# A nanobody against a DUF6984 family protein from Hymenobacter

The surface this nanobody covers is a patch of strands and adjoining loops, where exposed aromatic side chains lie beside acidic ones. It belongs to a DUF6984 family protein from Hymenobacter, and the sequence may represent a single domain. All structures and binding changes described here are computed predictions, not measurements.

Target sequence: MSRPLTAKEHFLVTLLLTGTAYADQLLPCLSEQRVTEMGDGSMGSVQFYPPSVNAERRFGDAVAEVWLKDEDGMSVLVTLLVDQHGQLHELDVWKVDFSPTVNLQIPSCN

Starting nanobody: EVQLVESGGGVVQPGGSLRLSCVASRIIFSLTHVAWYRQTPGNQRDWLATILSSGRTFYADSVKGRFTVSRDNAKNTVYLQMNSLRPEDTALYYCRDKLYNYWGQGTLVTVSS

A model of the two together, with the target as the first chain:
């Protein structure tokens, strides 16, 4: 079942796109994006929908990444991926010990 | 359904070495980010090491310098090289992939004199 981005996901994708070559193309489209949750053990990865409509859709590039901390102090790497056509593909959330993400902390820094 | 299969466990003496392997049960399923864990009876599984699809690696402090995780993408295999083994490394060892996230049967490592 697909859904819109959550506020936190929207913020993360915006953060990762800002300053990249993809920003002008992809930032205006974020509010219309839908995702499906991946079976990654509740770490929080999502795949941009619809994957089945584009049968040839494949990984193209890793746009940007950021290291964050989860509430339990464990490091989390968040990576934004695009497909071979430069369209949003996946927001990859990887916690270093593969445990579920409790509350991913997004520092507000200048 | 895809399962990960651990192998390479056995009995070694203290100071010895073993290399564990992690493969997907079906060859069409490529490994992505793979992590190694171990478990002793009555305890939680402890994370040891992770290798990303990019080849970047991360280690728990308890094994840093002794264990090395590596991958061979041509063989769709991830390895855990364990050196300078100690009796406290005796455990059942598991691998897990970001997308294939069920626990397998594991491979037993016993370090004893």
């Amino acid at each position: 079942m697909s859904r819109p981005l959550t506020a936190k996901e929207h913020f993360l994708v915006t953060l990762l796109l800002t300053g990249t070559a993809y920003a002008d193309q992809l930032l205006p489209c974020l509010s219309e994006q839908r995702v499906t949750e991946m079976g990654d053990g509740s770490m929080g990865s999502v795949q941009f929908y619809p994957p089945s409509v584009n049968a040839e859709r494949r990984f193209g590039d890793a746009v940007a990444e950021v290291w964050l901390k989860d509430e339990d102090g464990m490091s989390v790497l968040v990576t934004l991926l695009v497909d071979q056509h430069g369209q949003l593909h996946e927001l990859d959330v990887w916690k270093v010990d593969f445990s579920p993400t409790v509350n991913l902390q997004i520092p507000s820094c200048n | 359904e895809v399962q990960l299969v651990e192998s390479g466990g056995g009995v070694v003496q203290p100071g010895g070495s073993l290399r564990l392997s992690c493969v997907a049960s079906r060859i069409i399923f490529s490994l992505t980010h793979v992590a190694w864990y171990r478990q002793t009876p009555g305890n939680q599984r402890d994370w040891l090491a992770t290798i990303l699809s990019s080849g970047r690696t991360f280690y728990a402090d308890s094994v840093k310098g002794r264990f090395t995780v590596s991958r061979d993408n041509a063989k769709n295999t991830v390895y855990l090289q364990m050196n300078s083994l100690r009796p406290e490394d005796t455990a059942l060892y598991y691998c897990r992939d970001k997308l294939y996230n069920y626990w397998g049967q594991g491979t037993l490592v016993t370090v004893s004199s």

Numbering runs sequentially along each chain, without an antibody scheme. Initially, binder H33, T50 and F58 rest against target W94, while binder A35, R96 and K98 meet target F98. Binder R56 and K98 supply salt bridges. Each variant mutates the binder and is compared with the working design, the best so far.

## 1. R56V, F58D and D97N

There is reason to expect that R56V, F58D and D97N together weaken binding. In CDR2, binder R56 pairs with target E65, and F58 lies against target W67 and W94. Valine cannot form that salt bridge, and aspartate is a poor partner for aromatic rings. Binder D97 only grazes target F98. The variant has no reliable pose, so these explanations are inferences, and the starting design stays.

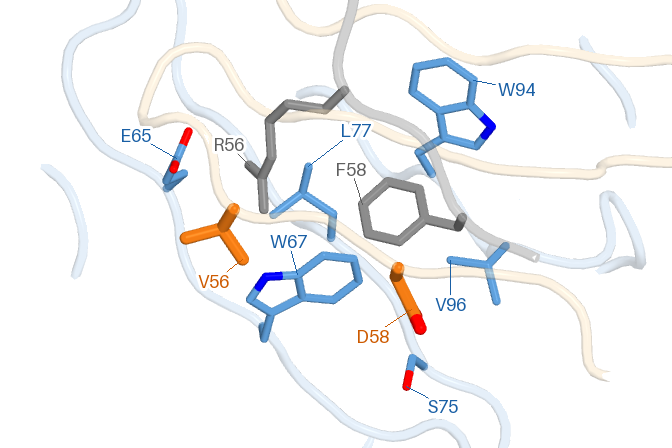
F58D and R56V near target E65, W67 and W94, with old side chains gray, new ones orange and target residues blue. Only one of the repeated predictions is pictured each time, with dashes for its possible hydrogen bonds; only those that persist from model to model count as bonds in the text.

## 2. L52V, R56Y and K98I

With L52V, R56Y and K98I in place, predicted binding falls. Binder K98, in CDR3, forms salt bridges with target E90 and D92 and a hydrogen bond with target S45, none of which isoleucine can supply. R56Y removes another charge, while L52V shortens a marginal contact. The model cannot place this variant with confidence, and it is set aside.

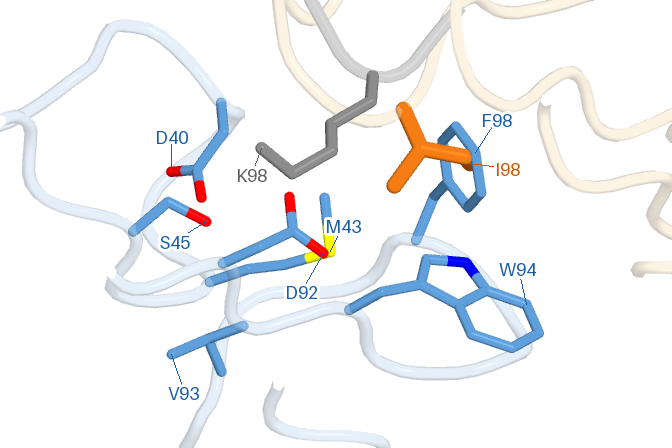
K98I near target D40, S45 and D92, with the variant laid onto the earlier pose.

## 3. A35I, L52Y and K98P

Here A35I, L52Y and K98P lower predicted binding. Proline removes the charge at binder position 98 and constrains the loop. Isoleucine adds bulk where A35, in CDR1, meets target F98, and tyrosine enlarges a residue that just brushes target L77 and W94. Without a dependable pose, crowding cannot be distinguished from lost charge.

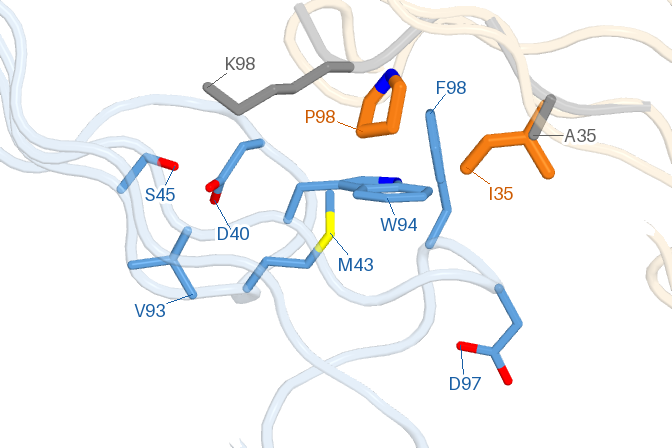
K98P and A35I near target D40, W94 and F98, with the variant laid onto the earlier pose.

## 4. R56M, K98N and N101S

The R56M, K98N and N101S variant should, by prediction, bind less tightly than the working design. The replacements for binder R56 and K98 are neutral, so neither can form salt bridges. Binder N101 hardly reaches target D40, making charge loss the likelier cause, although no trustworthy pose confirms it.

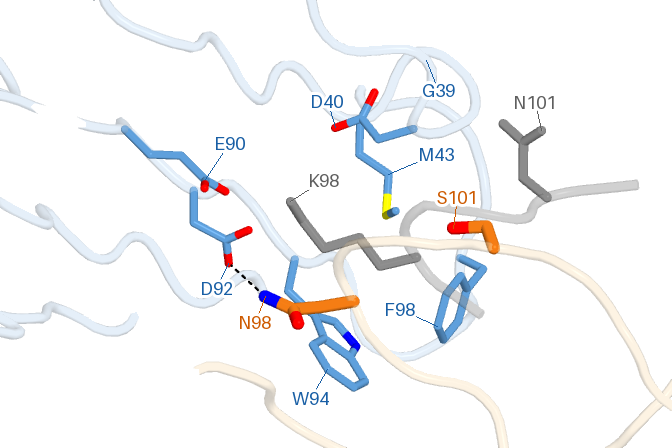
K98N and N101S near target D40, E90 and D92.

## 5. H33N, K98Y and N101D

Weaker binding is expected from H33N, K98Y and N101D. Asparagine gives up the ring that binder H33 sets against target W94. The other mutations remove a positive charge and add a negative one near target D40, plausibly a poor match for this acidic region. The pose is unresolved.

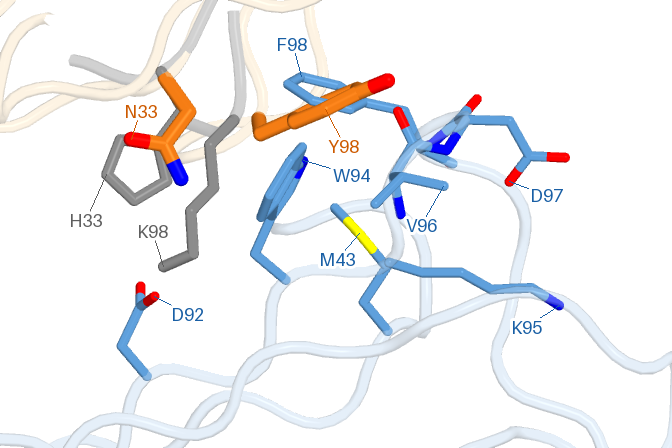
K98Y and H33N near target D92, W94 and F98, with the variant laid onto the earlier pose.

## 6. L52V, D97L and K98W

With L52V, D97L and K98W, modelled binding drops. Binder positions 52 and 97 have little contact to lose. Tryptophan at 98 offers a broad surface, but cannot replace the lysine's pairing with target E90 and D92. No convincing pose emerges, which suggests that added hydrophobic area is no substitute here.

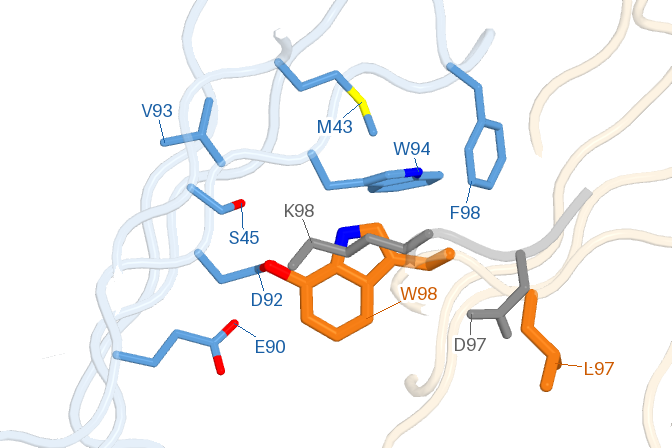
K98W and D97L near target E90, D92 and F98.

## 7. L52F, R56G and F58M

Together, L52F, R56G and F58M reduce predicted binding. Binder K98 survives, but CDR2 loses its salt bridge to target E65 and trades the ring against target W67 and W94 for a flexible chain. Position 52 also grows. The placement is too uncertain to show which change matters.

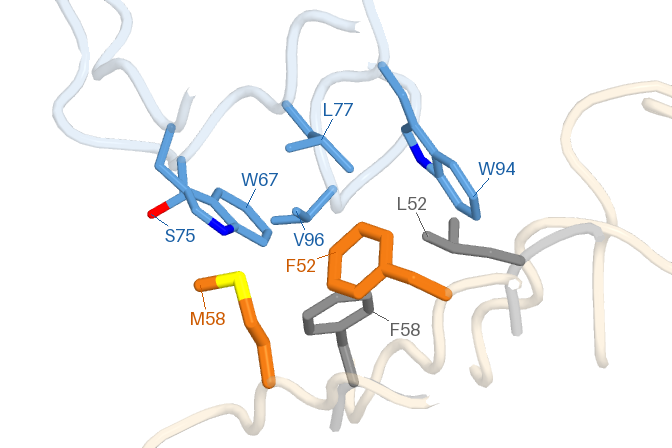
F58M and L52F near target W67, L77 and W94.

## 8. V34Q, A35Y and K98D

The V34Q, A35Y and K98D variant is expected to bind less tightly than the working design. Aspartate reverses the charge facing target E90 and D92, inviting repulsion. Binder V34 skims target F98 and A35 sits against it, so larger residues may crowd that ring. With no credible pose for this variant, the starting sequence remains the working design.

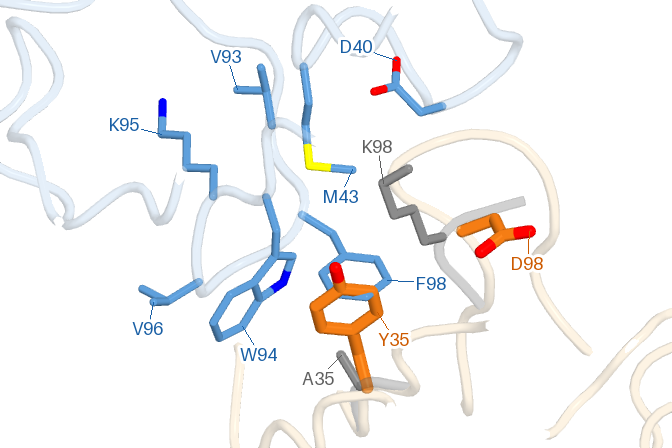
K98D and A35Y near target D40, W94 and F98, with the variant laid onto the earlier pose.

## 9. T50L and R56Y

There is reason to expect that T50L and R56Y strengthen binding. Leucine keeps binder position 50 against target W94. Tyrosine gives up the salt bridge to target E65, instead lying against target D61 and A62 and hydrogen bonding to D61. The pose shifts, and binder W47 takes over from F58 against target W67.

The bridge from binder R56 is therefore dispensable in this setting. R56Y also appears in variant 2, where the accompanying loss of K98 may explain the different result. Both mutations are carried forward.

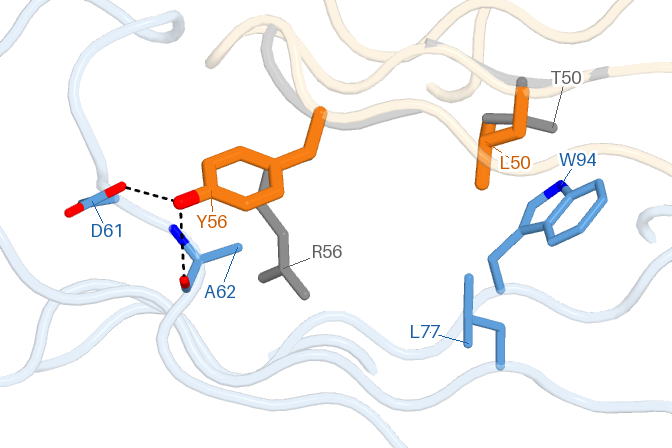
R56Y and T50L near target D61, A62 and W94, with the old binder laid onto the new pose.

## 10. L50T, S54N and K98R

With L50T, S54N and K98R in place, predicted binding falls. Arginine keeps the salt bridge to target D92, but loses those parts of the lysine's network that involve target D40, S45 and V93. It also approaches target R57, a like charge that may repel it. In the shifted pose, binder T50 gains a hydrogen bond to the backbone of target V96, while N54 has no lasting contact. The working design is unchanged.

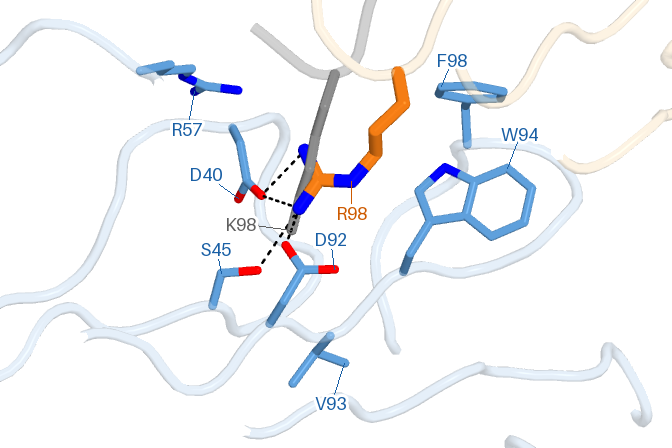
K98R near target D40, R57 and D92.

## 11. S54A, F58M and K98R

Here S54A, F58M and K98R sharply lower predicted binding. Methionine replaces the binder ring now resting on target E65 and L77, and alanine removes a hydroxyl at the interface edge. Arginine preserves the charge at binder position 98 but changes its reach. Lacking a reliable pose, the contacts cannot explain the size of the loss, and the variant is dropped.

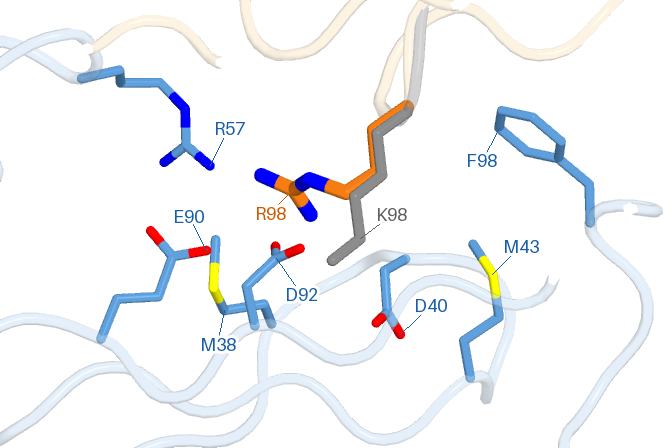
K98R near target D40, R57 and D92, with the variant laid onto the earlier pose.

## 12. L50T, L52S and K98R

The L50T, L52S and K98R variant is predicted to bind far more tightly than the working design. It adopts a different pose. Binder R98 bridges to target D40 and D92, hydrogen bonds to target S45, and lies against target F59, W94 and F98. Binder S52 meets target W67 and W94, whereas leucine only grazed target T79. Binder T50 stays on target W94 and bonds to the backbone of target V96.

Variant 10 differs only at positions 52 and 54, so serine at one or both apparently permits a pose that suits arginine. All three mutations are kept.

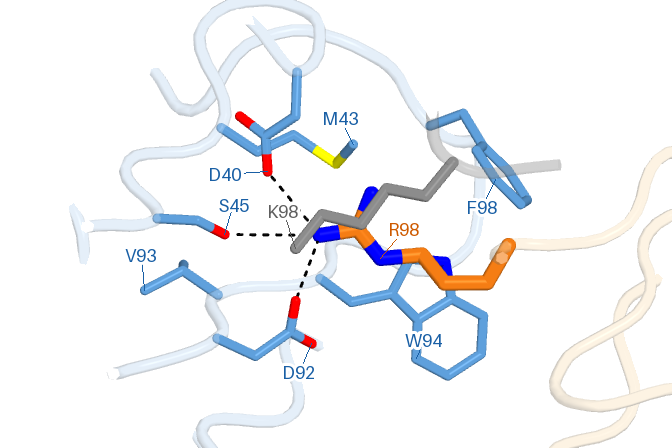
K98R near target D40, S45, D92 and W94.

## 13. A35V and R96V

Much weaker binding is expected from A35V and R96V. Binder A35 and R96 both touch target F98. Valine adds branching at the first position and shortens the second, possibly spoiling the fit around that ring. No secure pose is found, and neither mutation is kept.

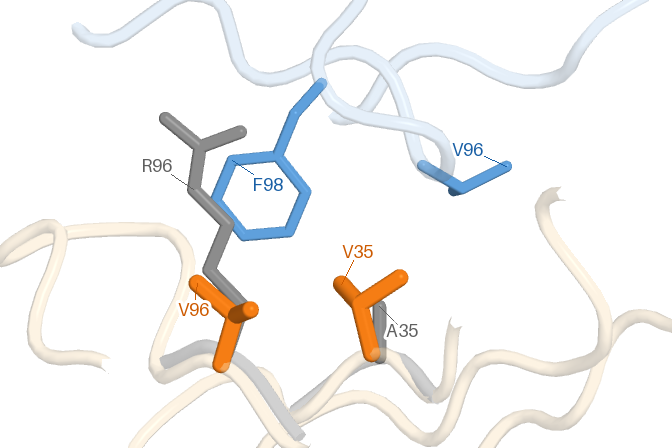
A35V and R96V near target V96 and F98, with the variant laid onto the earlier pose.

## 14. S54R and Y56W

With S54R and Y56W, modelled binding declines. Binder position 54, previously without a stable contact, gains a salt bridge to target E65, and W56 lies against target W67 as tyrosine did. However, binder S52 loses its contact with that tryptophan. The new bridge may not repay the disturbed packing, and the variant is discarded.

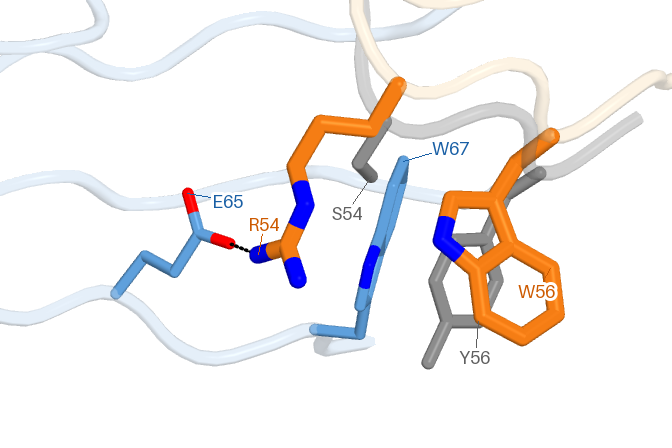
Y56W and S54R near target E65 and W67.

## 15. S54T and L99D

Here S54T and L99D greatly reduce predicted binding. Neither binder position holds a steady contact before or after, so direct interactions do not explain the result. The pose shifts, and binder S52 and Y56 both leave target W67. An extra negative charge near an acidic surface might contribute. The working design stands.

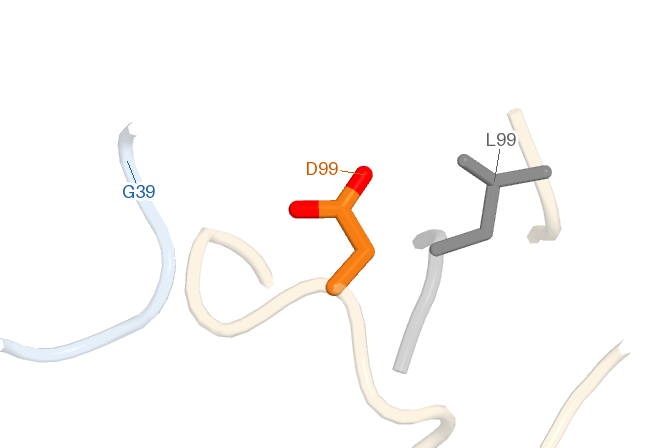
L99D near target G39, with the old binder laid onto the new pose.

## 16. S53W, F58L and R96Y

The S53W, F58L and R96Y variant should bind more tightly than the working design, according to the prediction. Binder W53 reaches target A62 and V63, where serine made no persistent contact. Binder Y96 touches target W94 as well as F98, while L58 keeps target W67 but releases S75 and V96.

As the pose shifts, binder A35 moves from target F98 to W94, and binder H33 meets target L77 and hydrogen bonds to T79. Broader nonpolar packing plausibly explains the gain, though no single mutation can be credited. All three are carried forward.

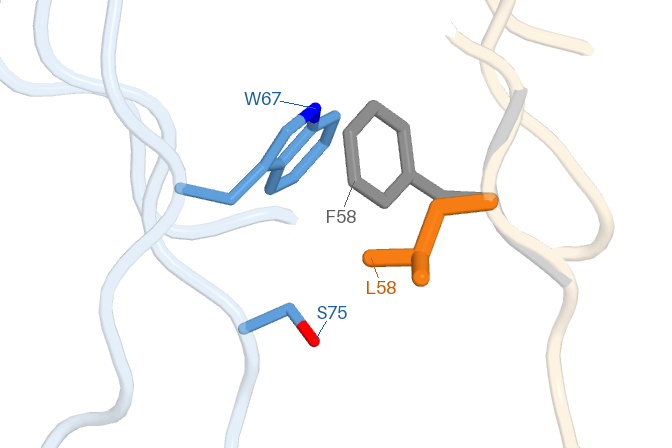
F58L near target W67 and S75, with the old binder laid onto the new pose.

## 17. I28P and Y96S

There is reason to expect that I28P and Y96S make binding much weaker. Serine only brushes target F98, where binder Y96 covered both W94 and F98, and binder L99 loses target L81. New hydrogen bonds to target E65 and R57 apparently fail to compensate. Binder position 28 stays out of steady contact, so the missing ring is the likelier cause, although proline could alter CDR1. Neither mutation is retained.

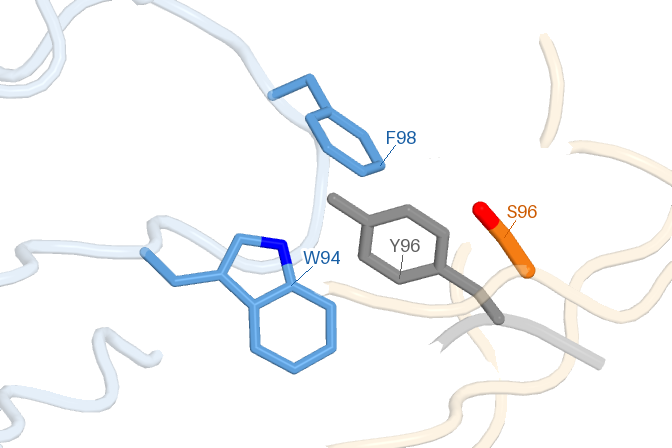
Y96S near target W94 and F98.

## 18. T32H, T50H and S54E

With T32H, T50H and S54E in place, predicted binding falls. Binder H32 gains contact with target F59, and H50 meets target W67 and W94 as threonine did. But binder S54 had been hydrogen bonding to target E65, and glutamate puts a like charge there instead. That repulsion, with binder Y37 losing its packing against target V96, may account for the decline.

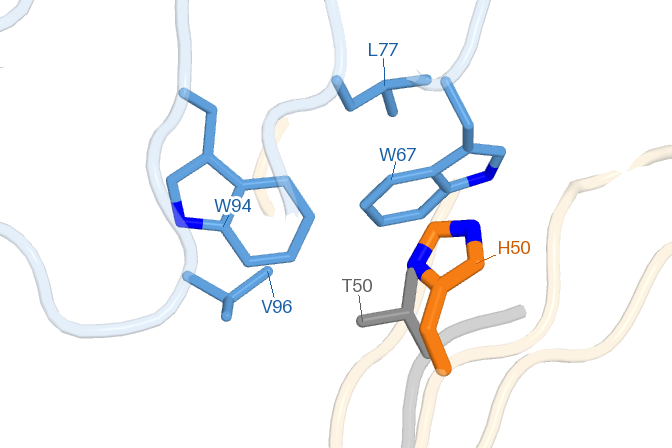
T50H near target W67, L77 and W94.

## The resulting design

Variant 16 is the best overall, with a confidently modelled interface and much stronger predicted binding than the start. It carries L52S, S53W, R56Y, F58L, R96Y and K98R.

Final nanobody: EVQLVESGGGVVQPGGSLRLSCVASRIIFSLTHVAWYRQTPGNQRDWLATISWSGYTLYADSVKGRFTVSRDNAKNTVYLQMNSLRPEDTALYYCYDRLYNYWGQGTLVTVSS

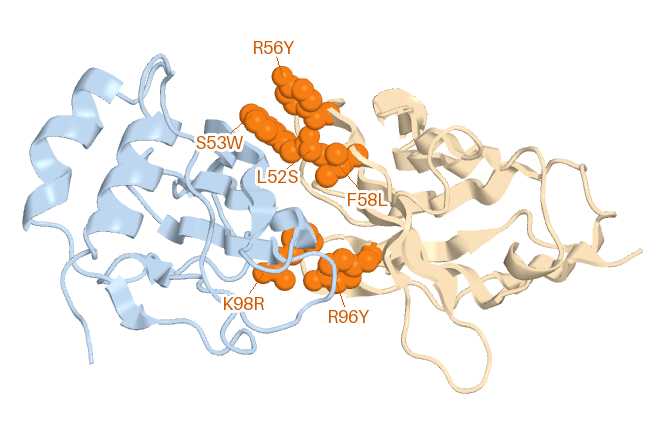
The whole final complex, with the target pale blue, the binder pale orange and side chains that differ from the start as orange spheres.

## What this target wants

The predictions favor close packing around target W67, W94, V96 and F98. Binder H33, A35, Y37, T50 and Y96 surround target W94, while T50 and L58 cover target W67. Framework residues take part too, with binder W47 on target V96 and W103 on target F98. A large side chain suits binder position 96, and alanine appears to suit 35.

Around this core, the predictions favor a positive charge at binder position 98 facing target D92, with the choice of lysine or arginine depending on the pose. Serines at binder positions 52 and 54 hydrogen bond to target E65, W53 covers target A62 and V63, and L99 lies against target F59 and L81.

The changes to avoid are neutralizing or reversing binder position 98, shrinking 96, enlarging 35, and placing acids at 54 or 99. These preferences are inferred from combined mutations, and whether any of the designs really binds is unknown.